# Side-chain changes in an antibody Fv against a bacterial thioredoxin-like fold protein

The target was a bacterial thioredoxin-like fold domain-containing protein.

Target sequence: MKIEVLGPGCPKCHDTFGKVRQVLDEVKLEAELVKITDVFEIIDKGISITPALIVEGEVKFQGRVPSIADIRNLLLEAKG

Starting Fv, numbered sequentially along each chain: VH: QVQLVQSGAEVKKPGASVKVSCKASGYTFTDYGMHWVRQAPGQRLEWMGDITSTNGPTGYNQKFKGRVTITRDTSASTAYMELSSLRSEDTAVYYCARGYDGTLDSWGQGTLVTVSS VL: DIVMTQSPLSLPVTPGEPASISCRSRQSLVHRNGQTFLAWYLQKPGQSPQLLIYKVSDRASGVPDRFSGSGSGTDFTLKISRVEAEDVGVYYCFQRSRGTSTFGGGTKLEIK

Here is the predicted structure of the unmutated complex.
Amino acid sequence: MKIEVLGPGCPKCHDTFGKVRQVLDEVKLEAELVKITDVFEIIDKGISITPALIVEGEVKFQGRVPSIADIRNLLLEAKG
Amino acid sequence: QVQLVQSGAEVKKPGASVKVSCKASGYTFTDYGMHWVRQAPGQRLEWMGDITSTNGPTGYNQKFKGRVTITRDTSASTAYMELSSLRSEDTAVYYCARGYDGTLDSWGQGTLVTVSS
Amino acid sequence: DIVMTQSPLSLPVTPGEPASISCRSRQSLVHRNGQTFLAWYLQKPGQSPQLLIYKVSDRASGVPDRFSGSGSGTDFTLKISRVEAEDVGVYYCFQRSRGTSTFGGGTKLEIK
Repeated sequence: MKIEVLGPGCPKCHDTFGKVRQVLDEVKLEAELVKITDVFEIIDKGISITPALIVEGEVKFQGRVPSIADIRNLLLEAKG
Repeated sequence: QVQLVQSGAEVKKPGASVKVSCKASGYTFTDYGMHWVRQAPGQRLEWMGDITSTNGPTGYNQKFKGRVTITRDTSASTAYMELSSLRSEDTAVYYCARGYDGTLDSWGQGTLVTVSS
Repeated sequence: DIVMTQSPLSLPVTPGEPASISCRSRQSLVHRNGQTFLAWYLQKPGQSPQLLIYKVSDRASGVPDRFSGSGSGTDFTLKISRVEAEDVGVYYCFQRSRGTSTFGGGTKLEIK
């Protein structure tokens, strides 16, 4: 499973990354967690508002920090 | 706190090369790009190129294409700019600057490179 | 390269008065995701440049709120609501695009 957290390193982006790492540890899920901070890579991924989360190539959200519960549900659904 | 510390002043002859270092501290070095900007005496700032936040490509100002090489050593948190085939008009202060959100948010102290015969 | 033109080249200001600096690009700086990477820097005498404004209007950390940025497309403005003696220096606009990044020619702000 590949998980990409996108943003230029703003506080919301750091918060999102930390929450994803916390949930991965909580549910014992092995994943490749990648941080994308380059603005042209973010544009190439089709993201207009950061923070953003991409799981297995699918944009799950952009423009807000998701809750721990939202992340848990997303990752458990993607596990299947 | 973000800190960019550059190597000391250099005096070079025309035709030589110079390699300027920029040691970063106070942040996760690999999360950000590094840019190089120069300023000849009394002149405007001039963007030379960058290296991206990951193993991504370098970008170069076409004015310097073929003469400038930008690299980094991630284990040492250090970026490098090497300018070859120096000419007298390359006399300038050379700055490194951290890339953040489409801008250059933190700058080194500058390195004077003097090219004289 | 995207040419960036600043005006005025020199700006003498009485302390306490407002100042306005214009930056124009020859082509739109709006990227396909709707973002514009237009920044303003101040280079005080004998110092490295420092970031004032990024993404057109976002103030960098520690920058006083008397500095503001505005504009869109090709026309951008930096305003200082009340100039102080410490604001002396050369102001540069800067754009970042894929494969090219350019500074404006600079505007020298002076106290008269």

All structures and binding effects described here are computed predictions, not experimental findings.

## The heavy-chain loops and their light-chain neighbours

The first design, VH T54K with VH D101L, was predicted to bind far worse than the starting Fv, which remained the template, the best design so far. VH T54 had grazed target E41, and VH D101 had rested against target P8. The variant could not be placed reliably on the target, leaving no new contacts to explain the loss.

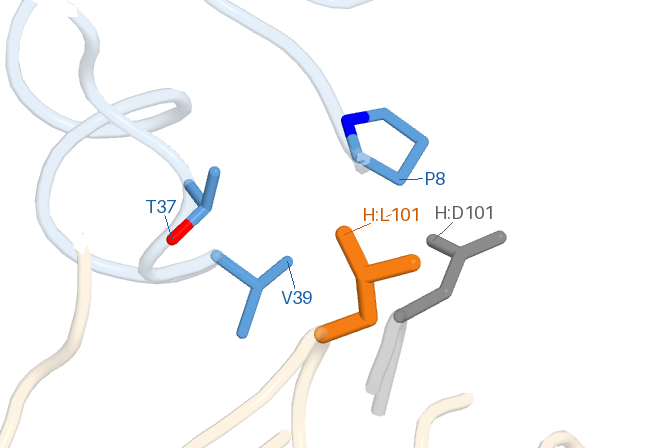
VH D101L is shown near target P8, T37 and V39, with the old side chain gray, the new one orange and target residues blue. Here and below, any dashes link polar atoms that lie close in one sampled model; the description keeps to bonds found in a majority of the models.

With VH Y100F, VL N33Y and VL R96H, predicted binding was greatly weakened. In the template, VH Y100 lay against target P8 and G9, VL N33 met target I43 and S48, and VL R96 paired with target D38 while touching F40. No dependable complex emerged, and no single change could be blamed.

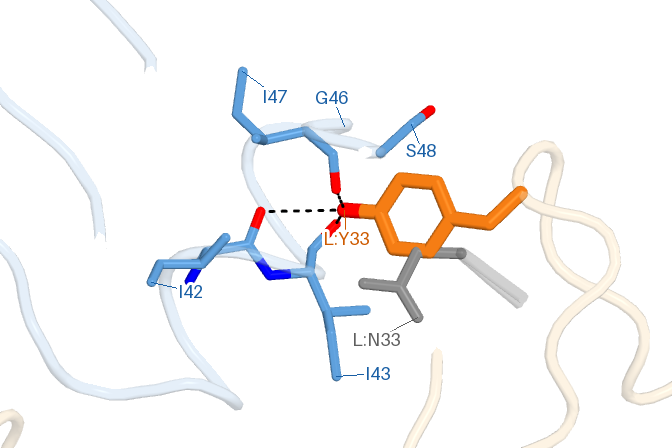
VL N33Y is shown beside target I43, G46, I47 and S48.

Next came VH D31K, VH S53G and VL R96Y, which gave a much looser predicted binder of uncertain orientation. They removed the side chains that had formed salt bridges with target K35 and D38 and a hydrogen bond with T37. Lysine at VH 31 may also have repelled target K35.

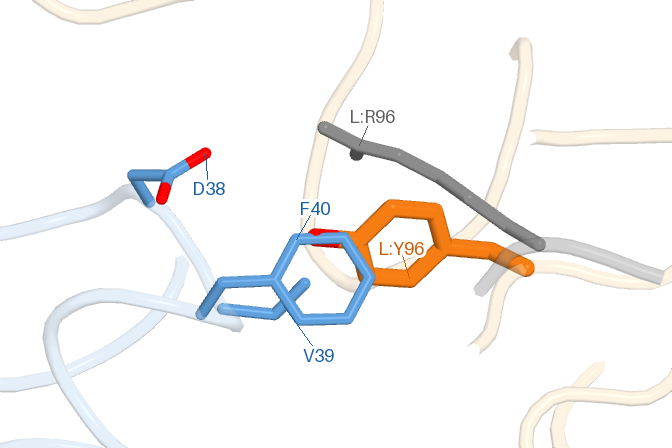
VL R96Y is overlaid on the template's pose near target D38, V39 and F40.

Against the target, the form carrying VH G56Y, VH G99E and VL N33Y was predicted to perform better, and it became the template. VL Y33 kept the contacts with target I43 and S48 and added G46 and I47, plausibly because a broad ring covers more of this loop. VH Y56 made no lasting contact in this model, while VH E99 brought a like charge near target D38. Elsewhere, VH Y32 gained hydrogen bonds to target H14 and the G9 backbone, and VL R32 lost its salt bridge with target D44. The gain could be credited only to the combination.

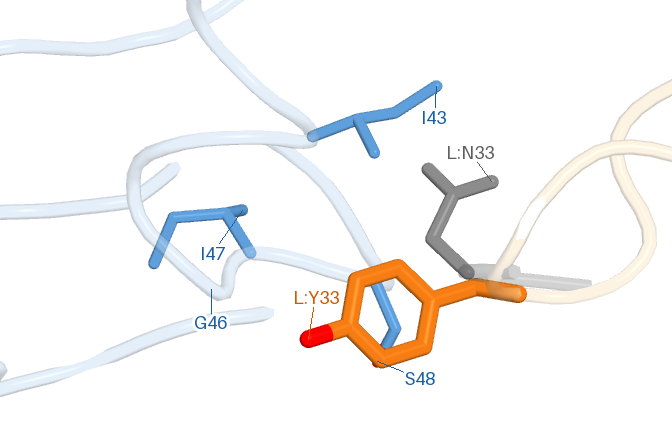
VL N33Y is shown with target I43 and the G46–S48 loop.

## CDR-L1 and the target loop beyond I43

For VL Y33L with VL S97L, the prediction was worse binding. VL L33 reached the same target residues as tyrosine, and VL L97, like serine, only brushed target F40. VL H31 gained contact with target I43, but the salt bridge from VL R96 to target D38 disappeared. These contacts did not clearly explain the decline.

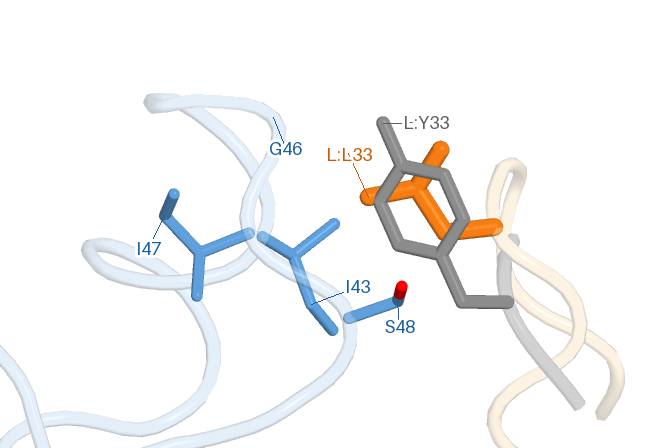
VL Y33L is shown against target I43, G46, I47 and S48.

VH G102L with VL Y33T weakened modelled binding relative to the template. Leucine settled against target V39 and F40, where glycine had scarcely reached V39. The short threonine, however, gave up the target's G46–S48 loop and only skimmed I43, while VL R32 lost a hydrogen bond to the target I43 backbone. The light-chain losses may have outweighed the added hydrophobic contact.

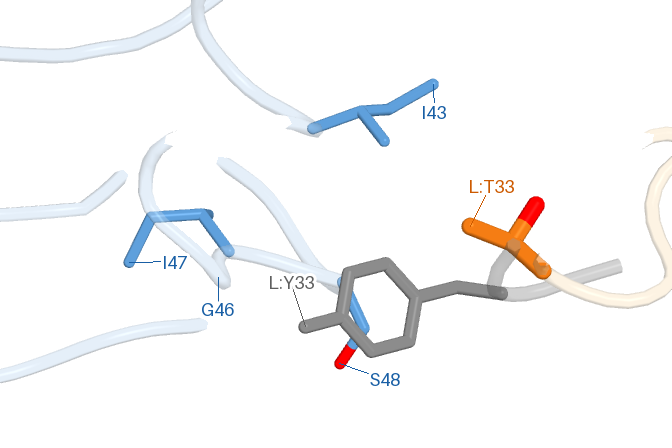
VL Y33T is shown near target I43 and the G46–S48 loop.

## CDR-H1 and the third loop of each chain

The design combining VH D31V, VH D101N and VL R96Y was computed to be a far looser binder. It removed the charges that had paired with target K35 and D38 and neutralised the residue beside target P8. Lost electrostatic complementarity was a possible cause, although no reliable binding mode was found.

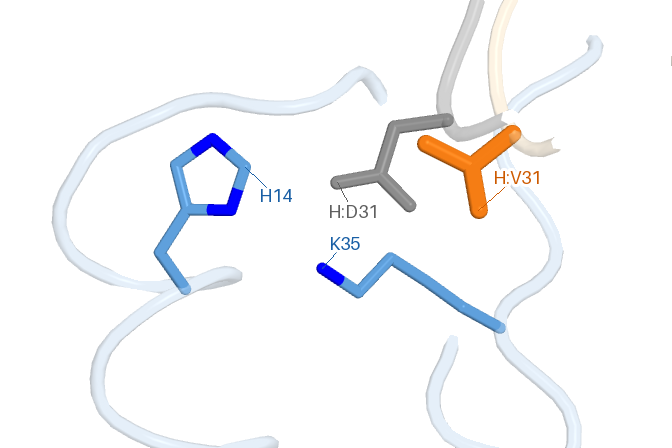
VH D31V is overlaid on the template's pose near target H14 and K35.

The form with VH Y32E and VL R96P was expected to perform far worse than the template, and its placement was unresolved. Glutamate replaced the ring that had engaged target G9 and H14. Proline replaced the arginine beside target D38 and F40 and may have distorted CDR-L3.

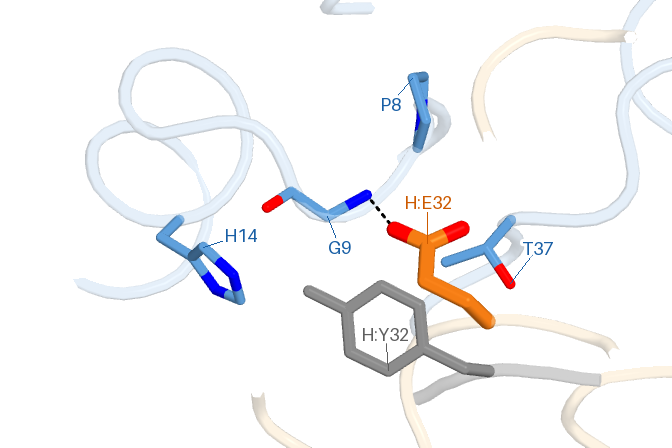
VH Y32E is shown among target P8, G9, H14 and T37.

For VH Y32R with VH G102Y, the computed call was far worse, with no trustworthy complex. The tyrosine facing target G9 and H14 was again removed, and a bulky ring replaced a glycine close to target V39. Either lost hydrogen bonds or crowding could have contributed.

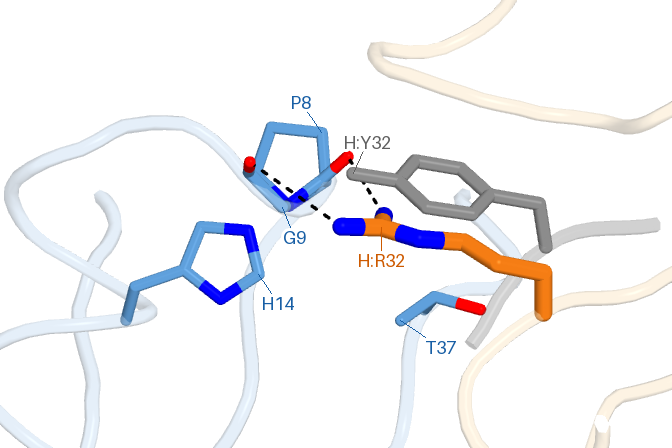
VH Y32R is shown with target P8, G9, H14 and T37.

With VL R96H and VL S97G, predicted binding improved, and both changes entered the template. Histidine stayed against target F40 without the salt bridge to D38, while glycine remained at the fringe of F40. Also lost were the hydrogen bonds from VH Y32 to target H14 and from VL R32 to the target I43 backbone, and the contact between VH Y100 and target C10. The contacts therefore did not explain the gain, but the D38 salt bridge appeared dispensable here.

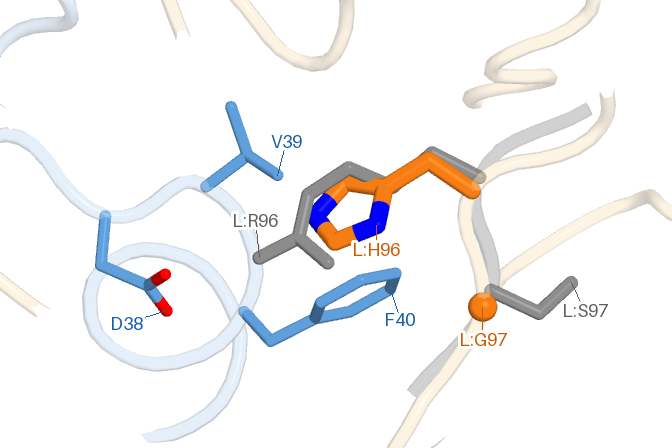
VL R96H and VL S97G are shown beside target D38, V39 and F40.

## The loops facing target G9 and the V39–D44 helix

Evaluated together, VH Y32P, VH Y56F and VH D101T gave a much looser predicted binder that could not be positioned with confidence. In the current template, VH Y56 lay against target D38, F40 and E41 and hydrogen-bonded to D44 and the F40 backbone. Phenylalanine lacked the hydroxyl for those bonds, but the other changes, beside target G9 and P8, could have mattered as much.

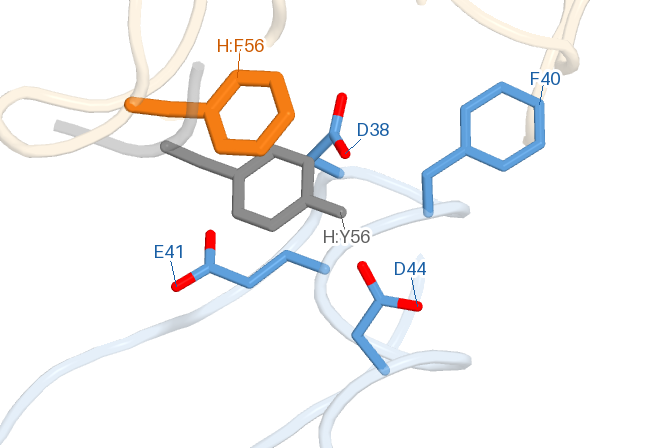
VH Y56F is overlaid on the template's pose near target D38, F40, E41 and D44.

Against the target, the VH Y32F, VL R32Y and VL Y33T form was predicted to perform far worse. The replaced residues had contacted target G9, I43 and the I43–S48 region, respectively. No reliable geometry was obtained, though threonine may again have left the target loop uncovered.

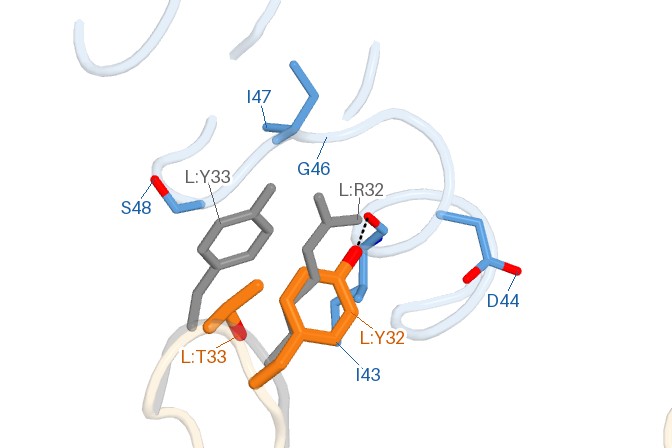
VL Y33T and VL R32Y are shown with target I43, D44 and the G46–S48 loop.

For VL R32H with VL F37P, the prediction was far worse binding, without a settled orientation. VL R32 had touched target I43, and VL F37 had covered the hydrophobic patch of target V39, F40 and I43. Proline probably sacrificed that cover and may have disturbed the local backbone.

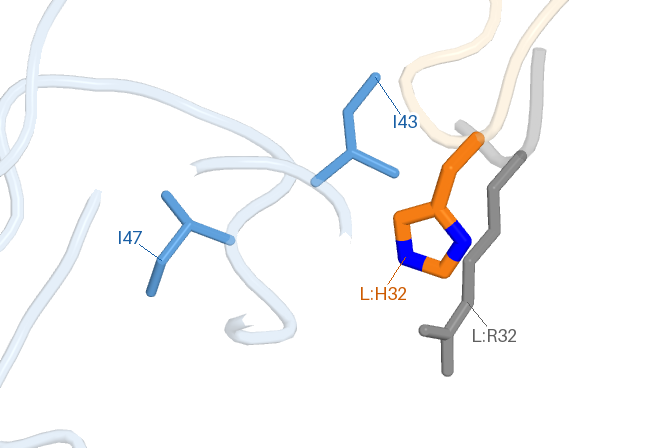
VL R32H is overlaid on the template's pose near target I43 and I47.

VL Y33R with VL G97Q sharply weakened modelled binding. Arginine touched target I43 and hydrogen-bonded to its backbone but abandoned G46, I47 and S48, while glutamine only grazed target F40. Hydrogen bonds from VH T54 to target E41 and from VH Y56 to the target F40 backbone also vanished. A flexible, charged side chain seemed a poor substitute for the ring, although its effect was not isolated.

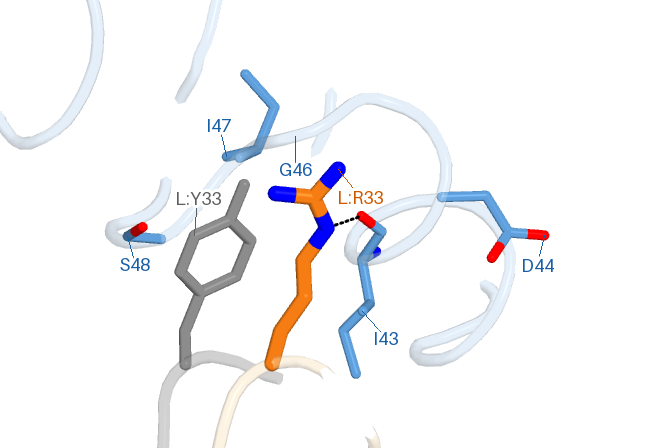
VL Y33R is shown beside target I43, D44 and the G46–S48 loop.

The design with VH T54S, VL R32K and VL G99S was a tighter predicted binder and became the template. VH S54 kept the hydrogen bond to target E41, VL K32 stayed against target I43, and VL S99 made no persistent contact. VH Y32 regained its bond to target H14 and VH Y100 its contact with target C10, while VH Y56 let go of target F40 and D44. A small shift in how the Fv sat may have been responsible.

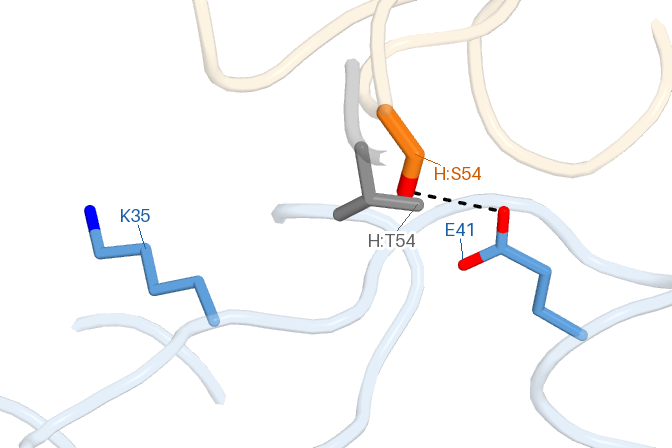
VH T54S is shown with target K35 and E41.

The form bearing VH D31E, VH Y32Q and VH Y100D was predicted to perform worse than the template. VH E31 preserved the interactions with target K35 and T37. VH Q32 lost tyrosine's hydrogen bonds and only brushed target G9 and T37, and VH D100 traded packing across target P8–C10 for a hydrogen bond to the G9 backbone. Loss of the aromatic rings was thus the likelier cause.

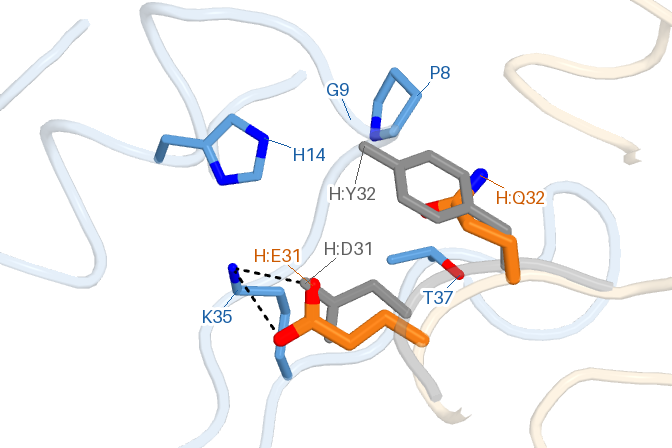
VH D31E and VH Y32Q are shown near target G9, H14, K35 and T37.

## The interface as a whole

The best design carried VH T54S, G56Y and G99E with VL R32K, N33Y, R96H, S97G and G99S. It was predicted to bind far better than the starting Fv, through a confidently modelled interface.

Final sequence: VH: QVQLVQSGAEVKKPGASVKVSCKASGYTFTDYGMHWVRQAPGQRLEWMGDITSSNYPTGYNQKFKGRVTITRDTSASTAYMELSSLRSEDTAVYYCAREYDGTLDSWGQGTLVTVSS VL: DIVMTQSPLSLPVTPGEPASISCRSRQSLVHKYGQTFLAWYLQKPGQSPQLLIYKVSDRASGVPDRFSGSGSGTDFTLKISRVEAEDVGVYYCFQHGRSTSTFGGGTKLEIK

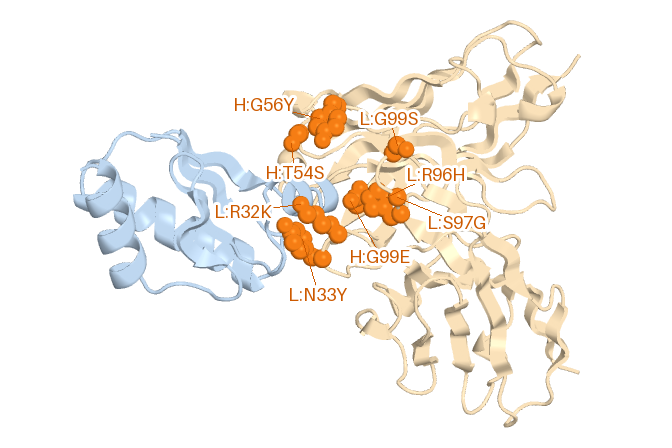
The final complex is shown with the target pale blue, the binder pale orange and side chains that differ from the start as orange spheres.

The predictions favoured aromatic cover over the target's loops, with tyrosines at VH 32 and VH 100 around target P8–C10 and H14, and at VL 33 across target I43 and G46–S48. On the target helix, VL F37 covered V39, F40 and I43, while VL H31 and H96 met F40. Polar partners completed the favoured interface: an acid at VH 31 for target K35, a hydroxyl at VH 53 for target T37, hydroxyls at VH 54 and 56 for target E41, and VL R98, which was never varied, for target D44.

Because every design combined changes, these preferences remained inferences; VL N33Y and R96H each appeared in both improved and weakened designs. Within that limit, the predictions argued against replacing the tyrosines that cover the target's loops, removing the negative charge at VH 31, or introducing proline at contact positions.